A protein surface that mixes exposed backbone, hydrophobic side chains and charged groups sets a binder an awkward chemical problem: it must cover the nonpolar parts while finding partners for any polar groups it takes away from water. The site considered here is such a surface, on an HpcH/HpaI aldolase/citrate lyase domain-containing protein from Sphaerotilaceae, and the binder is a nanobody. All structures and binding outcomes below are computed predictions, not measurements.

Target sequence: MDNPRIDSKGQGPTGKENVMRWQVAVGSSQDAAAAVRAGALGLDLQTAPPERVRAICAQVRNQADGIVIDAALPALAGPSALQARLQPLRDAGVDRIAVPLGEGAGAVPLLRLIAAARPEAGQPLLMPVLALPLLAGAPQAGAVDRLEALASLARQQRVRALLIDLETGAPEPGAIWRQRPVGSRLPLLVRDLQAAGIEVGLRVAVRREQIGRLADWAPDFATLVCQERGAHGEPVLDVDRLLERLRDPRTPQCRPALAA

Starting nanobody: QVQLVESGGGVVQPGRSLRLSCAASGFTGLVPHMGWYRQAPGKQRELVASIIIVTGSTNYADSVKGRFTISRDNSKNTMYLQMNSLKPEDTAVYYCATLVRESDSQNFTLHWGQGTQVTVSS

Here is the predicted structure of the unmutated complex.
Amino acid sequence: MDNPRIDSKGQGPTGKENVMRWQVAVGSSQDAAAAVRAGALGLDLQTAPPERVRAICAQVRNQADGIVIDAALPALAGPSALQARLQPLRDAGVDRIAVPLGEGAGAVPLLRLIAAARPEAGQPLLMPVLALPLLAGAPQAGAVDRLEALASLARQQRVRALLIDLETGAPEPGAIWRQRPVGSRLPLLVRDLQAAGIEVGLRVAVRREQIGRLADWAPDFATLVCQERGAHGEPVLDVDRLLERLRDPRTPQCRPALAA
Amino acid sequence: QVQLVESGGGVVQPGRSLRLSCAASGFTGLVPHMGWYRQAPGKQRELVASIIIVTGSTNYADSVKGRFTISRDNSKNTMYLQMNSLKPEDTAVYYCATLVRESDSQNFTLHWGQGTQVTVSS
């Protein structure tokens, strides 16, 4: 089976190469505009309120049409809440809606609802989110087992895209990168899901040494979380360094945001 | 179809200058992100300079900052790379490239021209 996202050489008259789509997690219109100015090809609006999502989408589409925009739902009280939570976002202008599965008994029924959903033209794709640190009830090795079980169900149900979140629930940004079961097992899982035709993304906090590892894992997309903190402990976006991280893994650094 | 044609390469002595050109055509409704990459024998292709068409913002690899300048001529849809103070380490095939969002997915592909050789030697 051909995999067009893996082409290590320019071939033919013009040459083409599939690239990992690096997305930036942003929480405001200001940060979204800065990310677009820096050349971001995707934005992750996270759980921004629907009115803010709508405003950011309108702004970004006027500034640069063709940007991939994701939004996310907050944790659901149960699978039956899905439709009501989706309604405000359906016409907001996003390309995808991330739906956190959580760690409880509702995860499997919710995954089945997501897999059964078929977006009509112009409607966003639903994408389940598996937050690895939240799957750990105890040791992190158990979390990878649970992740693999949910991913196997996602493959069985033929979901179109899946986001593996390495940050939500972690004790600090980037903590999961240091865990051995993640480094040895997660790349194999990503490859298995991709072989089944699933678009796989990672939500990660990265530093220079981690970018080579991310390139080796080769997800279809990555949502980057900057590890830089401002004077009050807030995360900041270094717009001058964002472009280097999106196009050249050898020189990434985070700096305080200009407007923070 | 997106087409990119590079020109302006050649053999020059260290310290001299060259200007590369990239004629681009076939864009439709895209978020244009264009740049110059280079590949020396036995090495991976690396980004040299890029320009974000919407804003005009530029970025450069550390190895070429202060020596190379990317620019474009909006009226001709042509991008340039002015390379000053050339060093033997700049010897490579230089490629013009642009990102294109595939119309039926959220995937992006990087389209390349065929390249132009730059050789810096005494």
């Amino acid at each position: 089976m051909d995999n067009p996202r893996i082409d290590s050489k320019g071939q033919g008259p013009t040459g083409k190469e599939n690239v990992m789509r690096w997305q930036v997690a942003v929480g405001s219109s200001q940060d979204a505009a800065a990310a677009v100015r820096a050349g971001a090809l995707g934005l992750d609006l996270q759980t921004a309120p629907p009115e803010r999502v709508r405003a950011i989408c309108a702004q970004v589409r006027n500034q640069a049409d063709g940007i991939v925009i994701d939004a996310a739902l907050p944790a659901l009280a149960g699978p039956s809440a899905l439709q009501a939570r989706l309604q405000p976002l359906r016409d907001a202008g996003v390309d995808r809606i991330a739906v956190p599965l959580g760690e409880g008994a509702g995860a499997v029924p919710l995954l089945r609802l997501i897999a059964a959903a078929r977006p009509e033209a112009g409607q966003p794709l639903l994408m389940p989110v598996l937050a690895l640190p939240l799957l750990a009830g105890a040791p992190q090795a158990g979390a990878v087992d649970r992740l693999e079980a949910l991913a196997s169900l996602a493959r069985q149900q033929r979901v179109r895209a899946l986001l593996i979140d390495l940050e939500t629930g972690a004790p600090e940004p980037g903590a999961i990168w240091r865990q051995r079961p993640v480094g040895s097992r997660l790349p194999l899982l990503v490859r298995d899901l991709q072989a089944a035709g699933i678009e796989v993304g990672l939500r990660v906090a990265v530093r220079r040494e981690q970018i080579g590892r991310l390139a080796d894992w080769a997800p279809d997309f990555a949502t980057l979380v900057c590890q830089e903190r401002g004077a009050h402990g807030e995360p900041v976006l270094d717009v001058d360094r964002l472009l280097e991280r999106l196009r050249d893994p050898r020189t990434p650094q985070c700096r305080p945001a200009l407007a923070a | 179809q997106v087409q990119l044609v590079e020109s302006g390469g050649g053999v020059v002595q260290p310290g001299r200058s060259l200007r590369l050109s990239c004629a681009a055509s076939g864009f439709t409704g895209l978020v244009p992100h264009m740049g110059w990459y280079r590949q020396a024998p036995g090495k991976q292709r690396e980004l040299v300079a890029s320009i974000i068409i919407v804003t005009g913002s530029t970025n450069y690899a550390d190895s070429v900052k202060g020596r190379f300048t990317i620019s474009r001529d909006n009226s001709k849809n042509t991008m340039y790379l002015q390379m000053n103070s050339l060093k033997p380490e700049d010897t490579a095939v230089y490629y013009c490239a642009t990102l294109v969002r595939e119309s039926d997915s959220q995937n992006f592909t990087l389209h390349w021209g065929q390249g132009t050789q730059v050789t810096v030697s005494s």

Residues are numbered sequentially along each chain, not by an antibody scheme. In the starting model, the nanobody's CDR3 loop and the framework just after it form backbone hydrogen bonds with target G15, E17 and V19, while CDR2 rests against target R37, G39 and A64. Each variant is made from the best design so far, the incumbent, and compared with it.

The first variant changes L to Y at position 110, in CDR3, and its predicted binding is weaker than the incumbent's. Binder L110 makes a backbone-to-backbone hydrogen bond with target E17, whereas the tyrosine variant cannot be placed reliably on the target. Tyrosine has the same backbone groups to offer, so that contact alone does not explain the result.

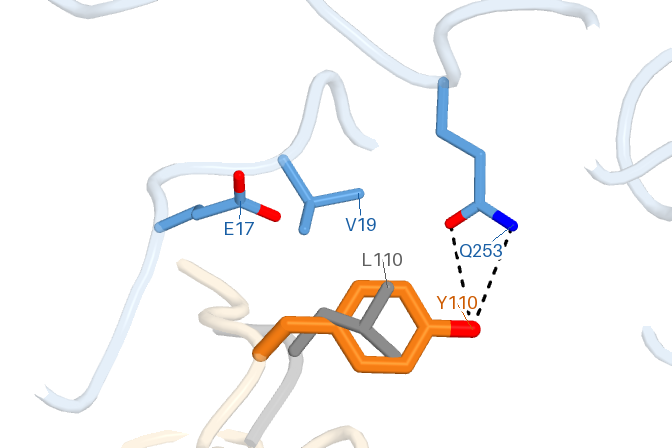
L to Y at position 110, with the old side chain in gray, the new one in orange and target E17, V19 and Q253 in blue. Only one of the repeated predictions is pictured each time, with dashes for its possible hydrogen bonds; the text goes by what most predictions agree on, which may be fewer bonds.

The expected effect of R to Q at position 101, also in CDR3, is weaker binding. The arginine forms a salt bridge with target D95, hydrogen bonds to the backbone of G66 and lies against V68, although it also sits near the like charge of target R61. With glutamine, no dependable complex emerges. The shorter, neutral side chain may give up more than it gains by relieving repulsion.

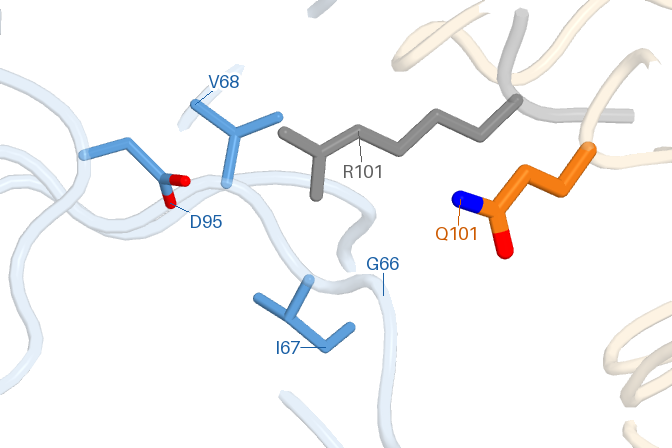
R to Q at position 101, laid onto the incumbent's pose beside target G66, I67, V68 and D95.

A variant combining V to Y at position 31, in CDR1, with F to L at position 108, in CDR3, is modelled as a weaker binder than the incumbent. Binder V31 has no consistent contact, while F108 lies against target R21, L41 and V68 and pairs its backbone with V19. The variant's placement is uncertain. Losing the broad aromatic ring is a plausible cause, but the two substitutions cannot be separated.

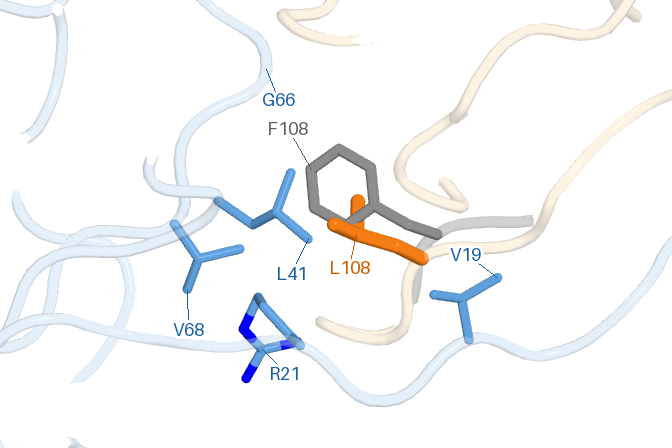
F to L at position 108, among target V19, R21, L41, G66 and V68.

Changing R to A at position 101 is predicted to leave the binder less potent. Alanine cannot form the salt bridge to target D95 or reach G66 with a hydrogen bond, and the model finds no convincing arrangement. Taken with glutamine, this suggests that the starting interface relies on arginine's length, charge or both.

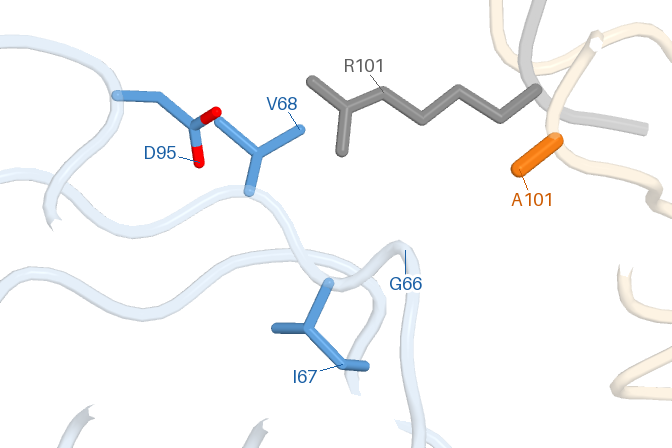
R to A at position 101, superimposed on the incumbent's pose with target G66, I67, V68 and D95.

Carrying L to F at position 99, in CDR3, the nanobody is expected to bind more weakly than the incumbent. Leucine nestles against target V19 and L41, but the phenylalanine variant has no well-defined binding mode. Both residues are hydrophobic, so the difficulty probably lies in accommodating a larger, rigid ring.

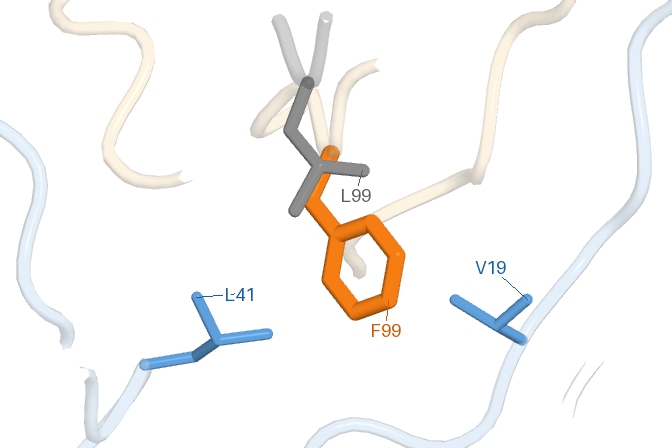
L to F at position 99, next to target V19 and L41.

The next variant has L to H at position 110, and its computed binding falls below the incumbent's. The backbone pairing with target E17 gives way to an uncertain pose. Histidine is more polar than leucine, which may matter beside a stretch of paired backbone.

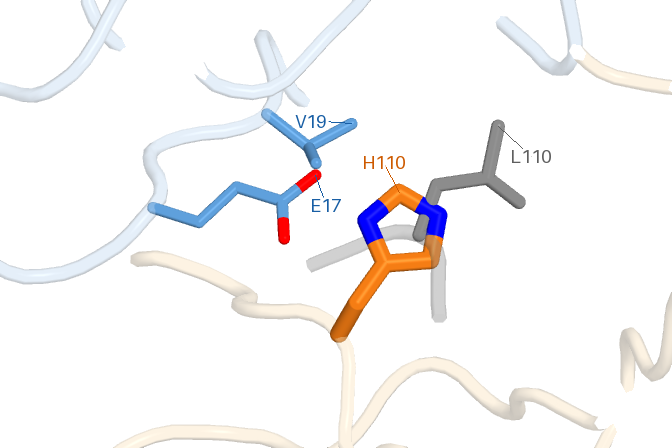
L to H at position 110, with target E17 and V19.

The predicted effect of S to Y at position 57, in CDR2, together with N to Y at position 107, in CDR3, is that binding weakens. Binder S57 only grazes target R37, and binder N107 only grazes target R21. Tyrosine can stack against arginine in principle, but no trustworthy complex appears here, and neither substitution can be singled out.

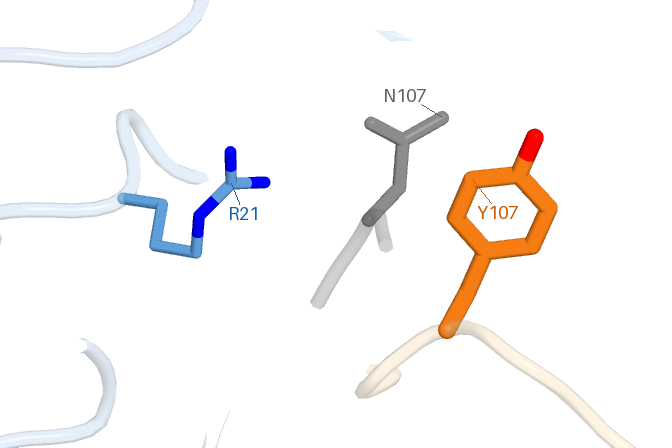
N to Y at position 107, laid onto the incumbent's pose near target R21.

Set against the incumbent, the variant with L to N at position 110 is a weaker binder in the prediction. Again there is no reliable pose in which to look for the bond to target E17. Tyrosine, histidine and asparagine differ in size but all add polar groups, so a preference for a nonpolar side chain is a reasonable inference. The starting design remains the incumbent.

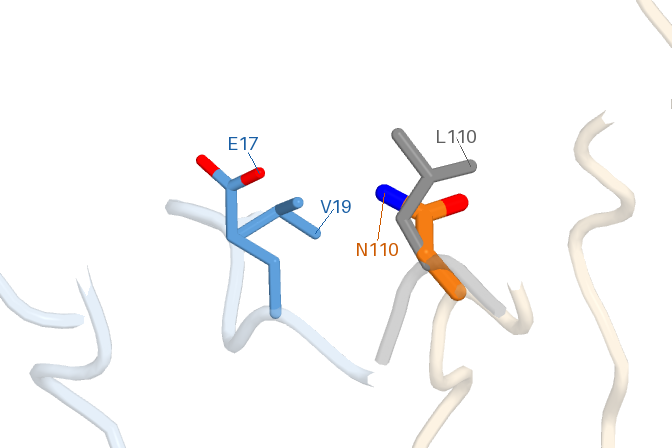
L to N at position 110, superimposed on the incumbent's pose with target E17 and V19.

Two CDR3 substitutions, L to I at position 99 and T to Y at position 109, are together predicted to make the binder more potent. Threonine only brushes target K16, E17 and N18, whereas tyrosine lies against all of them. The pose shifts, and position 99 exchanges target V19 and L41 for W22 and L243. Binder E102 also gains a salt bridge with target K16, and binder L110 meets target R247. The broader packing may explain the gain, though this comparison cannot divide the credit. Both substitutions are carried forward.

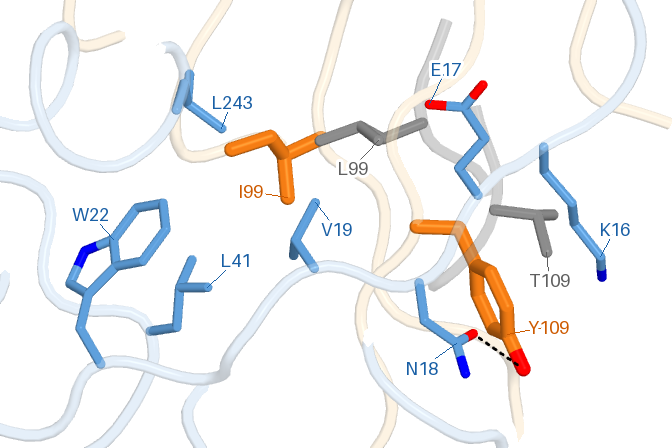
T to Y at position 109 and L to I at position 99, with target K16, E17, N18, V19, W22, L41 and L243.

With H to A at position 33, in CDR1, the nanobody is expected to be a weaker binder than the new incumbent. Histidine rests on target V239, while alanine makes no lasting contact. The binder moves, picking up contacts with target Q63 and G15 but losing those of its P32 with target L41 and its L47 with target D240. The histidine's bulk may help set how the nanobody sits.

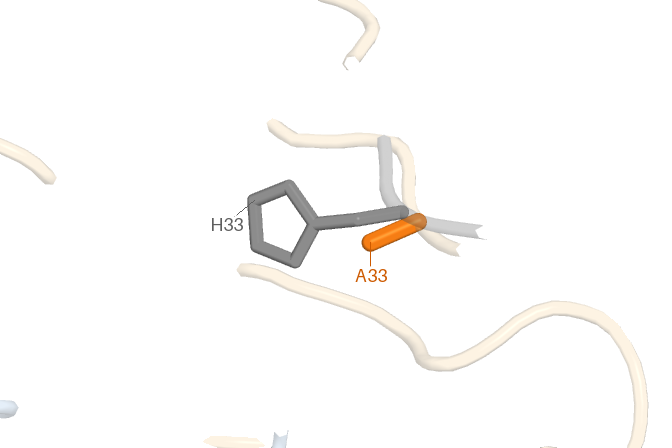
H to A at position 33, with the earlier binder laid onto the variant's pose and no target residue near enough to draw.

The neighbouring substitution, P to F at position 32, gives modelled binding stronger than the incumbent's. Proline touches target L41, and phenylalanine keeps that contact while extending to G66 and I67. A flat ring plausibly suits this patch, where glycine leaves the backbone accessible beside hydrophobic side chains. The pose shifts, bringing binder L30 against target D65 and taking binder L110 off target R247. Binder R101 loses both its salt bridge with target D95 and its closeness to target R61, so that bridge seems dispensable in this setting. This variant becomes the incumbent.

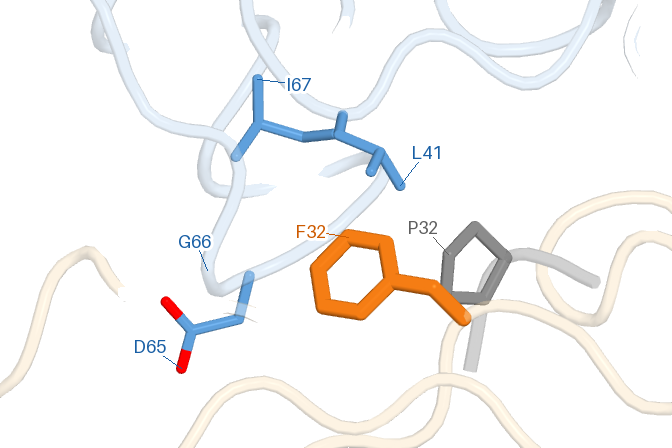
P to F at position 32, beside target L41, D65, G66 and I67.

The expected effect of I to L at position 99, which restores the starting residue, is weaker binding. Leucine leaves target W22 and L243 and returns to V19 and L41. As the pose changes, binder H33 loses target L243, and binder L47 and S50 both lose target D240. Because binder Y109 stays, this comparison isolates a contribution from isoleucine. The two residues are isomers, so the preference presumably comes from where the side chain branches.

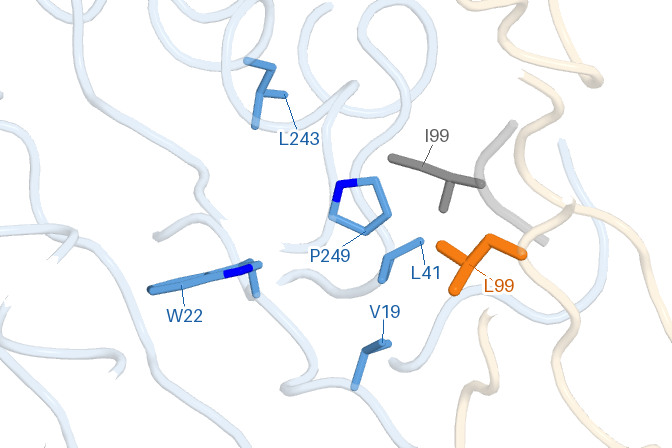
I to L at position 99, with target V19, W22, L41, L243 and P249.

The variant with F to V at position 32 is, by prediction, a far weaker binder than the incumbent. The ring that covers target L41, G66 and I67 is gone, and no credible pose remains. Valine, like proline, is probably too short to span the patch. Length cannot be the whole explanation, however, since the earlier design with proline does hold a pose.

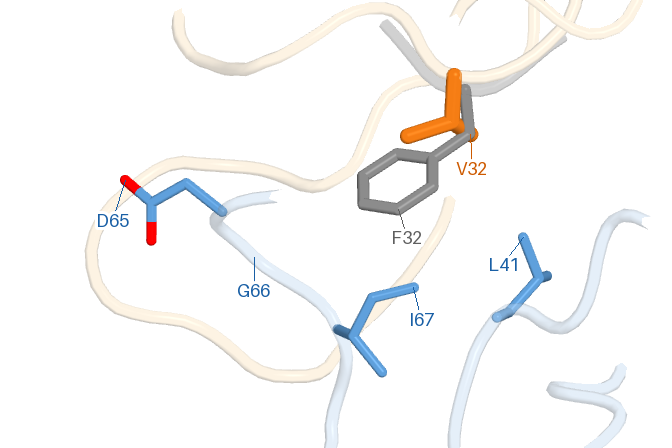
F to V at position 32, laid onto the incumbent's pose with target L41, D65, G66 and I67.

Changing T to S at position 55, in CDR2, is predicted to render the binder more potent. Both residues lie against target R37, but serine also hydrogen bonds to its backbone. Removing threonine's methyl group may free the hydroxyl to turn toward that partner. Elsewhere, binder W112 gains contact with target P13. The serine is kept in the new incumbent.

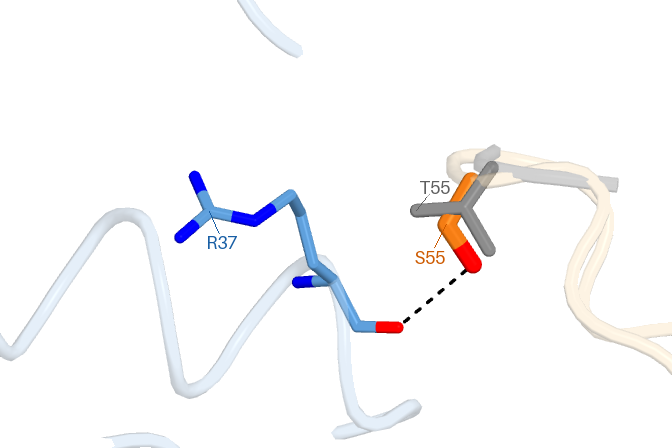
T to S at position 55, next to target R37.

Carrying S to K at position 50, also in CDR2, the nanobody is expected to bind less strongly than the incumbent. Serine hydrogen bonds to target D240, and lysine instead presses against it and forms a salt bridge. That looks attractive locally, but binder N59 loses its own hydrogen bond to D240, and binder R45 and Y95 lose contact with target P13. The long side chain seems to cost more in its surroundings than the charge pair returns.

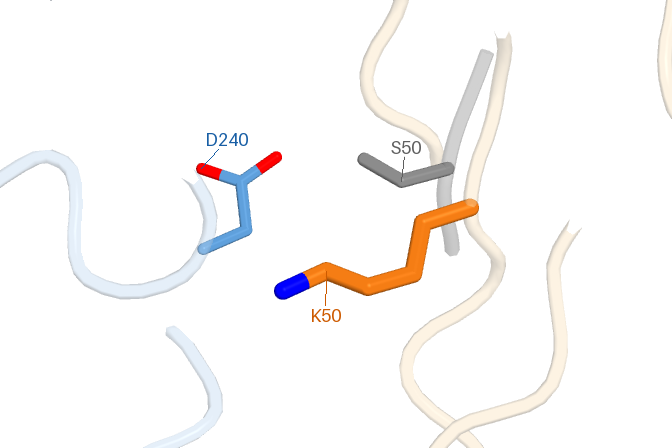
S to K at position 50, beside target D240.

For the variant with I to F at position 99, computed binding is far weaker than the incumbent's. Isoleucine's fit against target W22 and L243 gives way to a complex that cannot be placed with confidence. Phenylalanine fares poorly whether it replaces leucine or isoleucine, which supports the idea that this position has little room for a ring.

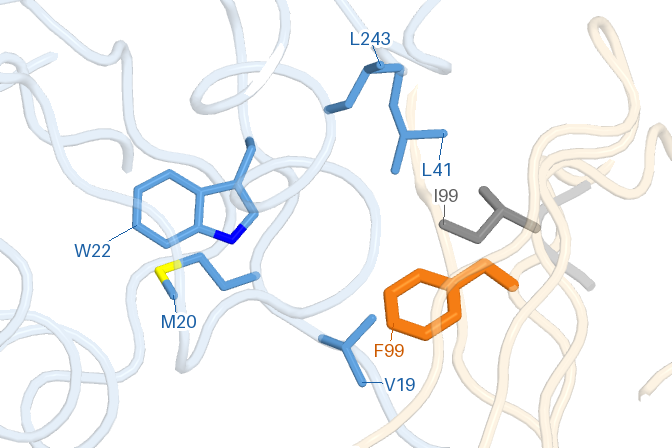
I to F at position 99, among target V19, M20, W22, L41 and L243.

The best design overall carries P to F at position 32, T to S at position 55, L to I at position 99 and T to Y at position 109. It ranks far above the start in predicted binding, and its interface is modelled with confidence.

Final nanobody: QVQLVESGGGVVQPGRSLRLSCAASGFTGLVFHMGWYRQAPGKQRELVASIIIVSGSTNYADSVKGRFTISRDNSKNTMYLQMNSLKPEDTAVYYCATIVRESDSQNFYLHWGQGTQVTVSS

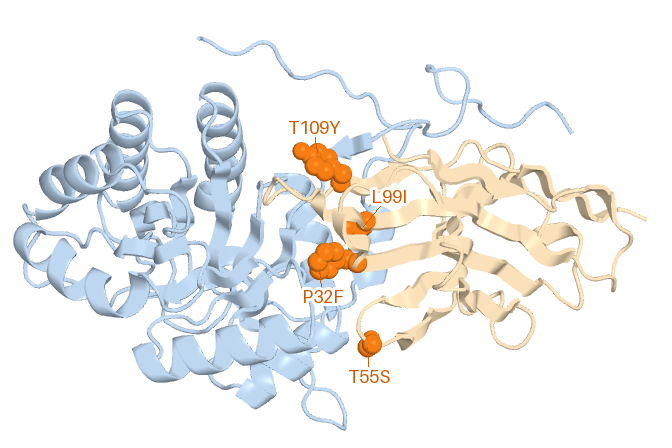
The whole final complex, with the target in pale blue, the binder in pale orange and the side chains that differ from the start as orange spheres.

For this target, the predictions favor a binder whose F108, L110 and W112 pair their backbones with target V19, E17 and G15, supported by carefully shaped hydrophobic contacts. They favor isoleucine at position 99 against target W22 and L243, phenylalanine at 32 across target L41, G66 and I67, and histidine over alanine at 33. Aromatic residues at 108 and 109 belong to the preferred interface, although neither is tested alone. The favored polar contacts run from binder R101 and S55 to the backbone of target G66 and R37 respectively, from binder S50 and N59 to target D240, and from binder E102 to target K16.

The predictions argue against polar replacements for leucine at 110, glutamine or alanine at 101, leucine and especially phenylalanine at 99, and a short side chain at 32. They also disfavor lysine at 50, where a new salt bridge comes at the expense of contacts the binder already has.